Biochemist: The target is the bacterial co-chaperonin GroES: MEIKPLGDRVLLKPMEEEEKTKSGIVIPDTAKEKPQKGKVLAVGTGRTLDNGTRVPLEVQVGDIVVFSKYAGTEVKVDGEEYLIVSERDILAVVGHEN

The starting antibody Fv, numbered sequentially along each chain, is: VH: DVQLQESGPGLVKPSQSLSLTCSVTGYSVASVYLWNWIRQFPGNKLEWMGYIPLHDSTSYNPSLKNRVSITRDTSKNQFFLKLNSVTAEDTARYYCTRTGIRTSYWGQGTLVTVSA VL: DIVMTQSQKFMSTSVGDRVSITCKASQNVDGELAWYQQKPGQSPKLLIYSASRRYTGVPDRFTGSGSGTDFTLTINNMKSEDLADYFCQQDYGKYNTFGAGTKLELK

Modelled complex:
Amino acid sequence: MEIKPLGDRVLLKPMEEEEKTKSGIVIPDTAKEKPQKGKVLAVGTGRTLDNGTRVPLEVQVGDIVVFSKYAGTEVKVDGEEYLIVSERDILAVVGHEN
Amino acid sequence: DVQLQESGPGLVKPSQSLSLTCSVTGYSVASVYLWNWIRQFPGNKLEWMGYIPLHDSTSYNPSLKNRVSITRDTSKNQFFLKLNSVTAEDTARYYCTRTGIRTSYWGQGTLVTVSA
Amino acid sequence: DIVMTQSQKFMSTSVGDRVSITCKASQNVDGELAWYQQKPGQSPKLLIYSASRRYTGVPDRFTGSGSGTDFTLTINNMKSEDLADYFCQQDYGKYNTFGAGTKLELK
Repeated sequence: MEIKPLGDRVLLKPMEEEEKTKSGIVIPDTAKEKPQKGKVLAVGTGRTLDNGTRVPLEVQVGDIVVFSKYAGTEVKVDGEEYLIVSERDILAVVGHEN
Repeated sequence: DVQLQESGPGLVKPSQSLSLTCSVTGYSVASVYLWNWIRQFPGNKLEWMGYIPLHDSTSYNPSLKNRVSITRDTSKNQFFLKLNSVTAEDTARYYCTRTGIRTSYWGQGTLVTVSA
Repeated sequence: DIVMTQSQKFMSTSVGDRVSITCKASQNVDGELAWYQQKPGQSPKLLIYSASRRYTGVPDRFTGSGSGTDFTLTINNMKSEDLADYFCQQDYGKYNTFGAGTKLELK
């Protein structure tokens, strides 16, 4: 199956959260939201503004991003679940090794 | 079943380019999976060389200093490795792999020797 | 680069033993850690993905644990067919890296 995110959408590989026995850290500003991390596998061509100008996404393939856990749509491929999220639901790019 | 098979010359002269083909059966290379090249040196050290994901936004090991190129031909269901300016230090067994969230498929590997 | 360190290059063990192989990441990799087994003449085979999940067909005597920077592969009730090289690998960062491997040998 070939998947091409459209517009400002991003295809993510979801990442495992830490084990429960490691930490009970609550994220204060989003306590009722439980952010998730994902690796960017594909990006759309960008958002089109009202004047027709296309704004490219800031995230790149290979980035690790933090996003709202309930955001996006699951896409299942061979029993593996991927996510398509809007860039607007991406909260941060996690610093990655260079 | 998904199968990956490496092919290409087993002997390459220094300063030339190493070119390998991974032929994939049982699954399309135009998929959400990551299609990797990984090599194993004498002494068993493994080195990830790079992958080609969906939409050809490749990622490469920076230790290869832009010598590496990975491409894909979906009509043949193949992906390729090109490594430029090889030296004896590039002598290794080269594997192609497909990685997903919970799966990792490897070819048998092909030995490439770089020697005059 | 995220450096993966397997400080034990060789481990001597006996059939029936409990064996623990360690892997340490130079930076946090959350749970994005895999373990591979490689026997002579074979390609590496996936044992553990996501730090602690067994791949299909892997016996339950193999367990993975840890997160962040410190990871362990444990083999309970060591069997002769478990003599192999074991590699950890992270795929958290932009670039993947492997540990140098740990070879299990009989005493």

How does it sit?

Structural biologist: VH covers a greasy patch around target Leu11, Val77 and Tyr82, and hydrogen-bonds to target Asp78 and Glu80. VL meets target Met15 and forms salt bridges with target Lys13, Glu16 and Lys37. All structures and outcomes here are computed predictions about the interface, not measurements.

Biochemist: Each trial is compared with the parent, the best design so far. First come VH tyrosine 27 to arginine and leucine 34 to valine. The tyrosine hydrogen-bonds to target Asp78, and the leucine touches target Leu41. Could these replacements cost some grip?

Structural biologist: Yes, the predicted grip loosens. No reliable pose emerges, so I cannot say which replacement is responsible.

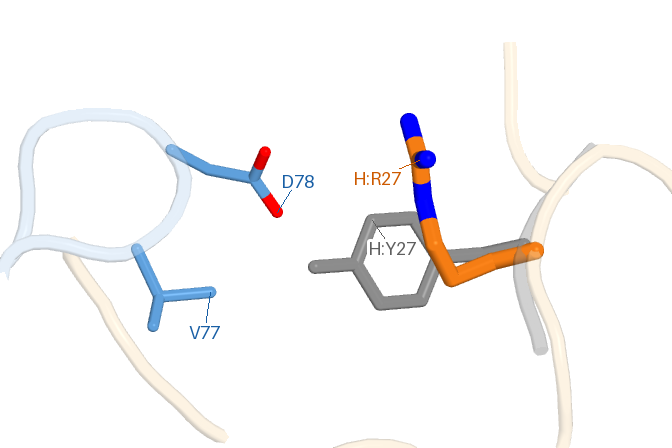
VH tyrosine 27 (gray) to arginine (orange), overlaid on the parent's pose, with target Val77 and Asp78 (blue). Dashes in these pictures mark polar contacts in a single prediction; the text goes by what most predictions agree on, which may be fewer bonds.

Biochemist: VL Arg53 pairs with target Glu16, while VL Tyr92 rests against target Met15 and Ile64 and hydrogen-bonds to Lys37. With arginine 53 to threonine and tyrosine 92 to threonine, would the binder hold more firmly?

Structural biologist: No, less firmly, by prediction. The new contacts are uncertain, but threonine is probably too short for either job.

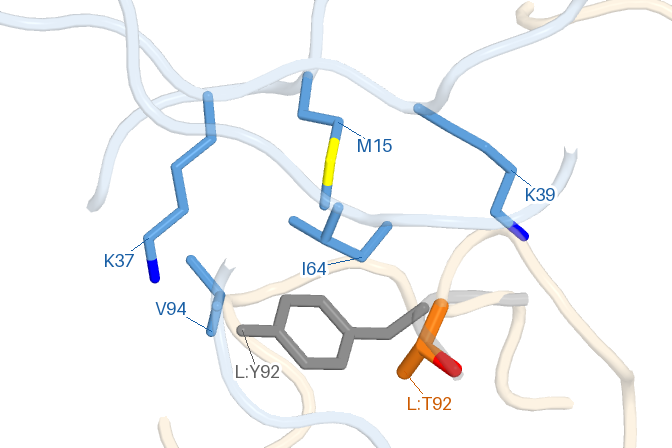
VL tyrosine 92 to threonine, overlaid on the parent's pose near target Met15, Lys37 and Ile64.

Biochemist: VL Ser50 lies against target Glu16. Does serine 50 to glycine hurt binding?

Structural biologist: Yes, it hurts predicted binding. The pose is unresolved, though removing the side chain may sacrifice that contact or loosen the loop.

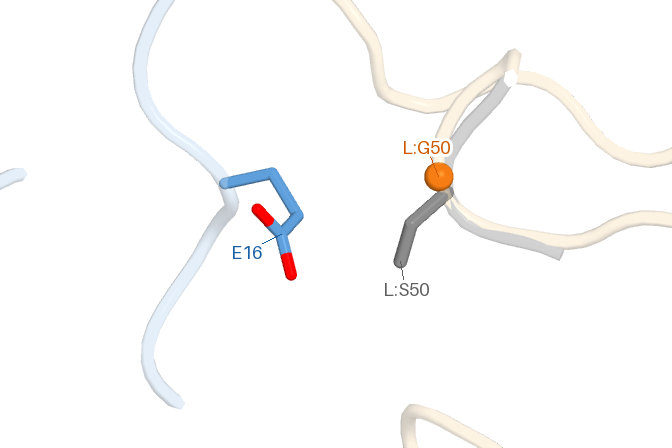
VL serine 50 to glycine, overlaid on the parent's pose beside target Glu16.

Biochemist: Give me a call on VH valine 32 to threonine with VL tyrosine 92 to histidine. The valine touches target Ile3, Leu11, Val77 and Tyr82; the tyrosine, target Met15, Lys37 and Ile64. Keep, cut, or indifferent?

Structural biologist: Cut; modelled binding worsens. Without a dependable pose, I can only suspect that these greasy patches disfavor more polar partners.

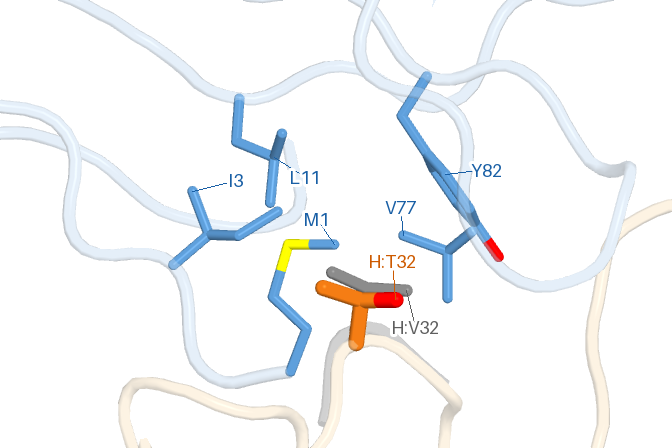
VH valine 32 to threonine, overlaid on the parent's pose near target Leu11, Val77 and Tyr82.

Biochemist: VH serine 57 to threonine, where the serine touches target Val61: keep or toss?

Structural biologist: Either. Predicted binding is about the same, and the parent stays. Threonine also touches target Val61, so its extra methyl apparently adds little.

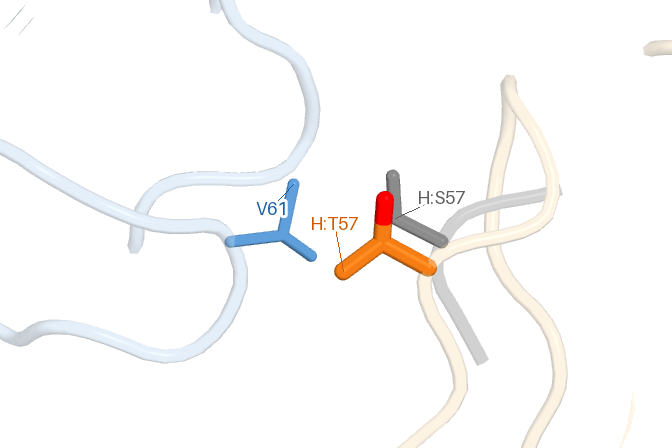
VH serine 57 to threonine, beside target Val61.

Biochemist: VH Arg102 lies against target Glu80 and bonds to it through the backbone; VH Thr103 hydrogen-bonds to it too. Could arginine 102 to lysine with threonine 103 to serine cost some grip?

Structural biologist: No, the predicted grip tightens, and both enter the parent. The Glu80 contacts persist, VH Lys102 adds a hydrogen bond to the backbone of target Gly79, and VL Lys94 gains one to target Gln60. Those bonds may explain the gain, but neither replacement is tested alone.

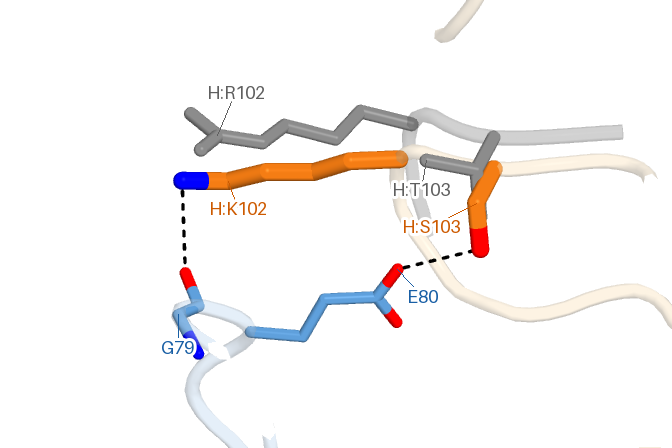
VH arginine 102 to lysine and threonine 103 to serine, with target Gly79 and Glu80.

Biochemist: VH Gly100 grazes target Glu80 and Tyr82, and VL Ser52 has no lasting contact. With glycine 100 to tyrosine and serine 52 to tryptophan, would the hold be firmer?

Structural biologist: No, the computed hold is weaker, and the placement is unclear. A ring may not fit where glycine sits, although the tryptophan could also be responsible.

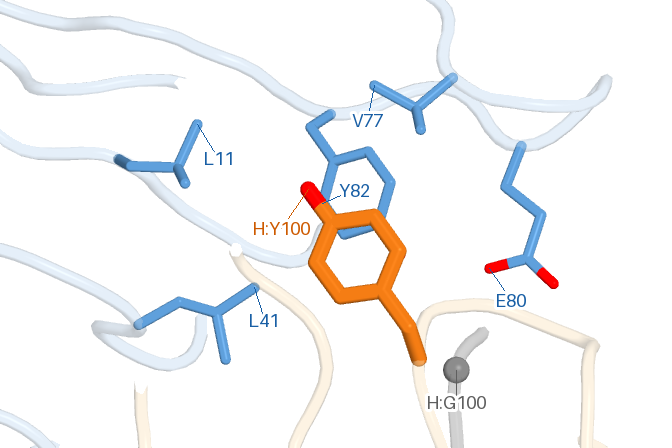
VH glycine 100 to tyrosine, overlaid on the parent's pose near target Glu80 and Tyr82.

Biochemist: VH His55 touches target Lys4 and Ala42. VL Glu32 pairs with target Lys13 and touches Met15. Does histidine 55 to leucine with glutamate 32 to aspartate hurt?

Structural biologist: Yes, predicted binding suffers. No trustworthy pose shows why. Aspartate keeps the charge but may fall short of the lysine, and leucine gives up histidine's polar groups.

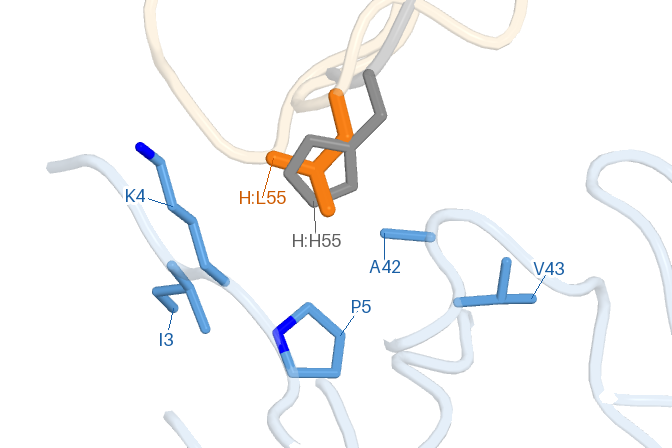
VH histidine 55 to leucine, near target Ile3, Lys4 and Ala42.

Biochemist: Your call on VH valine 32 to isoleucine with VL glycine 31 to alanine? The valine sits against target Leu11, Val77 and Tyr82; the glycine has no regular partner.

Structural biologist: Keep; predicted binding improves, and both carry forward. Isoleucine meets the same residues, alanine makes no stable contact, and VL Lys94 loses its bond to target Gln60. The contacts don't explain the gain. Isoleucine may fill the patch better, or alanine may steady its loop.

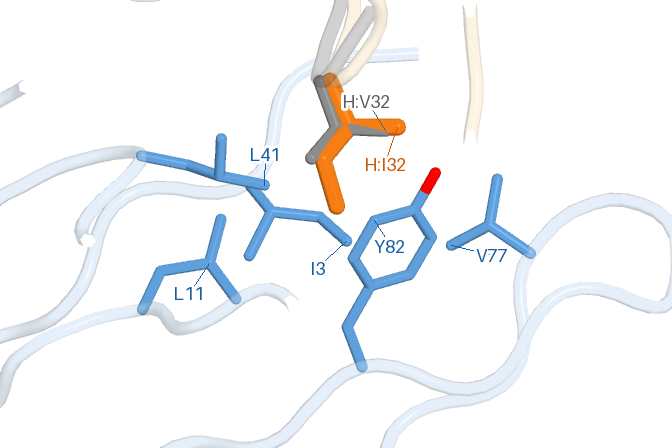
VH valine 32 to isoleucine, among target Leu11, Val77 and Tyr82.

Biochemist: VH Leu34 now just brushes target Leu41, as VL Ser50 does target Glu16. Leucine 34 to arginine with serine 50 to proline: keep or toss?

Structural biologist: Toss; computed binding worsens sharply, with no convincing pose. A charge beside the target's leucine could be costly, and proline could distort the VL loop. Even lightly engaged positions may have structural requirements.

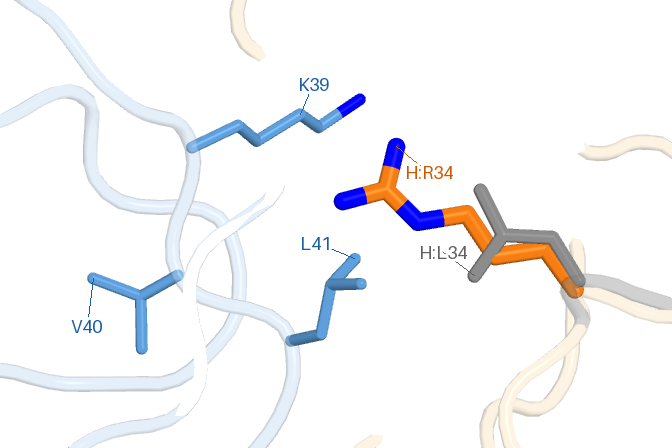
VH leucine 34 to arginine, overlaid on the parent's pose near target Lys39 and Leu41.

Biochemist: VH Tyr33 hydrogen-bonds to target Asp78, and VH Ser103 to target Glu80. Could tyrosine 33 to glutamate with serine 103 to arginine cost some grip?

Structural biologist: Yes, the modelled grip loosens. VH Arg103 and Arg98 both gain salt bridges to target Asp78, but the new glutamate sits near that acid and target Glu80. VH Tyr27 and Lys102 lose their bonds to target Asp78 and Gly79, and VL Glu32 loses its salt bridge. Repulsion and those losses probably outweigh the gains.

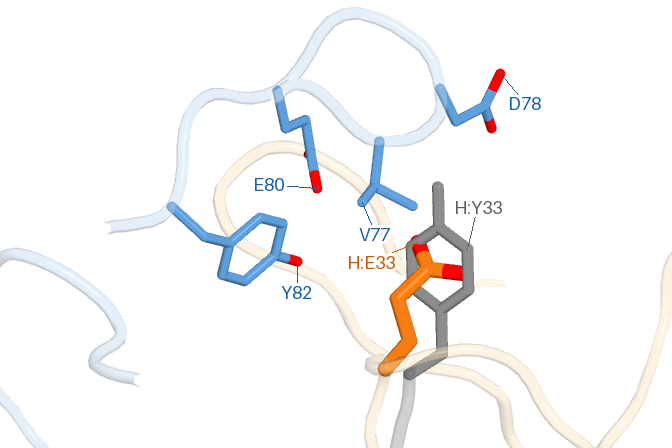
VH tyrosine 33 to glutamate, near target Asp78 and Glu80.

Biochemist: VH His55 touches target Lys4 and Ala42. VH Ile101 nestles against target Lys13, Glu80 and Tyr82, its backbone bonding to Glu80. Would histidine 55 to aspartate with isoleucine 101 to aspartate hold more firmly?

Structural biologist: No, far less firmly, the prediction says. The contacts cannot be assigned, but an acid at 101 would plausibly lose nonpolar packing and repel target Glu80. Position 55 may contribute too.

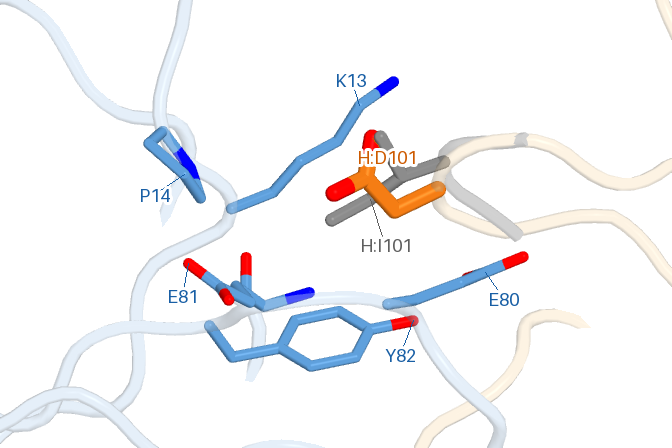
VH isoleucine 101 to aspartate, overlaid on the parent's pose near target Lys13, Glu80 and Tyr82.

Biochemist: VH Pro53 rests on target Val61. Does proline 53 to leucine hurt binding?

Structural biologist: No, it greatly helps predicted binding and joins the parent. Leucine reaches both target Leu41 and Val61. VH Ile32 gains a backbone-to-backbone hydrogen bond with target Met1, while VH Leu54 leaves target Ile3. This lone replacement earns the credit, probably by burying more hydrophobic surface and perhaps by freeing the backbone from proline's ring.

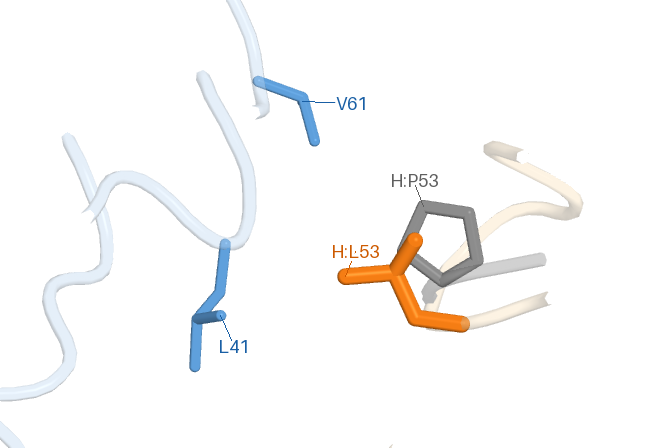
VH proline 53 to leucine, with target Leu41 and Val61.

Biochemist: Keep, cut, or indifferent on VH isoleucine 101 to phenylalanine with VL tyrosine 92 to histidine? The isoleucine contacts target Lys13, Glu80 and Tyr82; the tyrosine, target Met15 and Ile64.

Structural biologist: Cut; expected binding falls steeply, and no pose is credible. Phenylalanine may be too bulky, but histidine at VL 92 also features in an earlier loss, so the blame stays unassigned.

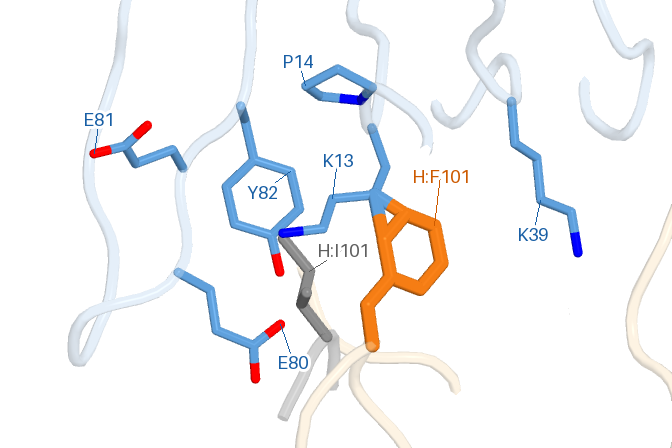
VH isoleucine 101 to phenylalanine, near target Lys13, Glu80 and Tyr82.

Biochemist: VH Leu53 spans target Leu41 and Val61, and VH Ile101 sits as before. Leucine 53 to phenylalanine with isoleucine 101 to lysine: keep or toss?

Structural biologist: Toss; predicted binding is far worse. Phenylalanine keeps both partners. Lysine retains the backbone bond to target Glu80, touches target Lys13 and Glu16, and bonds to Pro14's backbone, but leaves Tyr82. VL Glu32 trades its salt bridge for a bond to target Glu16's backbone, and VL Tyr92 gains one to target Lys37. Lost packing and a positive charge beside target Lys13 may outweigh the new bonds.

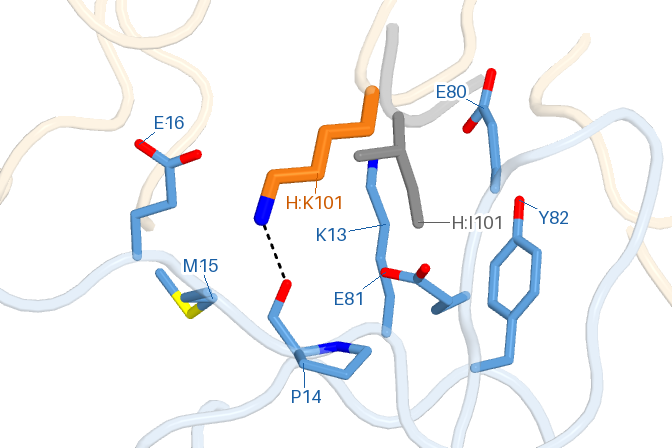
VH isoleucine 101 to lysine, near target Lys13, Pro14, Glu16 and Tyr82.

Biochemist: Could VH leucine 53 to glutamate with VL tyrosine 92 to tryptophan cost some grip? The leucine covers target Leu41 and Val61; the tyrosine, target Met15 and Ile64.

Structural biologist: Yes, the computed grip loosens drastically. The geometry is uncertain, but a carboxylate probably suits that hydrophobic pair poorly, and tryptophan may crowd its site.

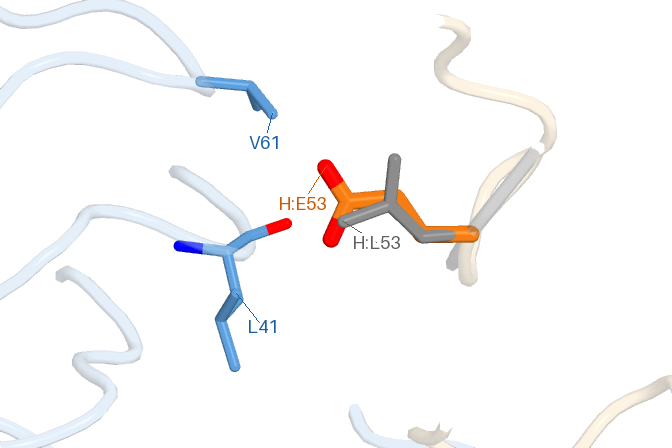
VH leucine 53 to glutamate, overlaid on the parent's pose beside target Leu41 and Val61.

Biochemist: VH Tyr33 bonds to target Asp78, and VL Asp30 pairs with target Lys37. With tyrosine 33 to threonine and aspartate 30 to methionine, would the binder hold more firmly?

Structural biologist: No, the predicted hold is much weaker. Threonine only skims target Tyr82, methionine lies against target Met15, Glu17 and Lys37, and VH Ile32 loses its bond to target Met1. Added packing apparently cannot repay the lost hydrogen bonds and salt bridge.

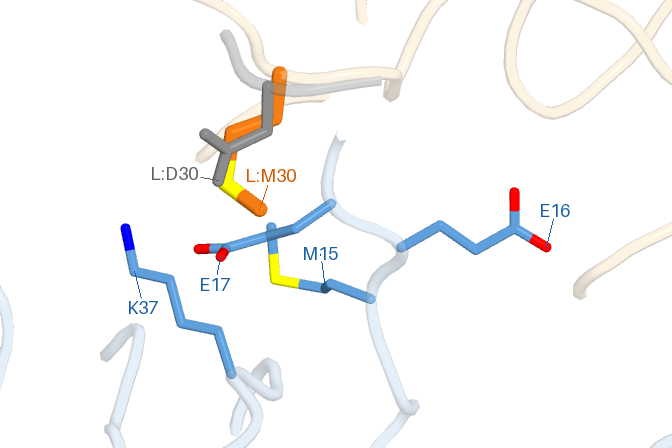
VL aspartate 30 to methionine, near target Met15, Glu17 and Lys37.

Biochemist: VH Leu53 contacts target Leu41 and Val61, and VH Leu54 touches target Glu2. Does leucine 53 to isoleucine with leucine 54 to valine hurt?

Structural biologist: Yes, modelled binding suffers badly. Isoleucine keeps only target Leu41, and valine makes just glancing contacts. VH Ile32 and His55 lose their bonds to the backbones of target Met1 and Ile3. Both newcomers are hydrophobic but branch nearer the backbone, so shape and reach probably matter.

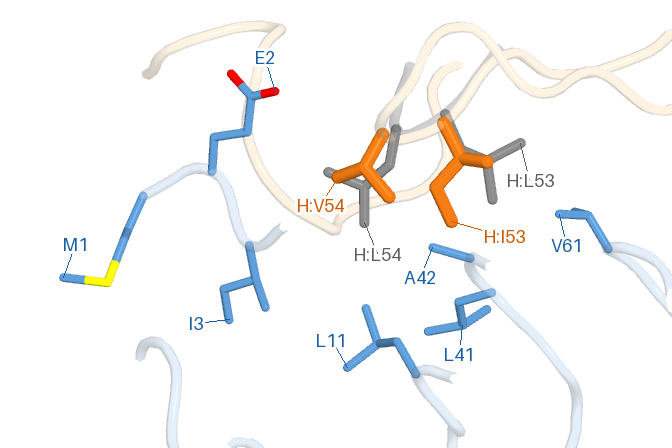
VH leucine 53 to isoleucine and leucine 54 to valine, near target Glu2, Ile3, Leu41 and Val61.

Biochemist: Which design comes out best?

Structural biologist: This one: VH: DVQLQESGPGLVKPSQSLSLTCSVTGYSVASIYLWNWIRQFPGNKLEWMGYILLHDSTSYNPSLKNRVSITRDTSKNQFFLKLNSVTAEDTARYYCTRTGIKSSYWGQGTLVTVSA VL: DIVMTQSQKFMSTSVGDRVSITCKASQNVDAELAWYQQKPGQSPKLLIYSASRRYTGVPDRFTGSGSGTDFTLTINNMKSEDLADYFCQQDYGKYNTFGAGTKLELK

It carries VH valine 32 to isoleucine, proline 53 to leucine, arginine 102 to lysine and threonine 103 to serine, plus VL glycine 31 to alanine. Its predicted binding is far better than the starting design's, with moderate confidence in the interface.

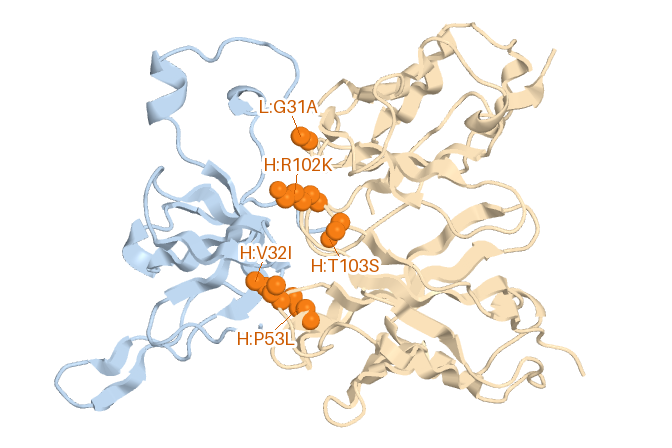
The final complex, target pale blue and binder pale orange, with side chains that differ from the start as orange spheres.

Biochemist: What does this target want from a binder?

Structural biologist: The predictions favor well-fitted hydrophobic side chains, most clearly leucine at VH 53 across target Leu41 and Val61. Paired replacements also suggest isoleucine at VH 32 against target Leu11, Val77 and Tyr82, isoleucine at VH 101 against target Lys13 and Tyr82, and tyrosine at VL 92 on target Met15 and Ile64.

Around these, they favor hydrogen-bond donors for the target's Asp78 to Glu80 stretch, namely VH Tyr27, Tyr33, Lys102 and Ser103. VL supplies complementary charges: Asp30 for target Lys37, Glu32 and Asp91 for target Lys13, and Arg53 for target Glu16.

They disfavor acids near that acidic stretch, polar or charged residues at the hydrophobic positions, extra bulk at VH 100 and 101, early branching at VH 53 and 54, and glycine at VL 50. Only the glycine is tested alone, so the other warnings remain inferences from pairs.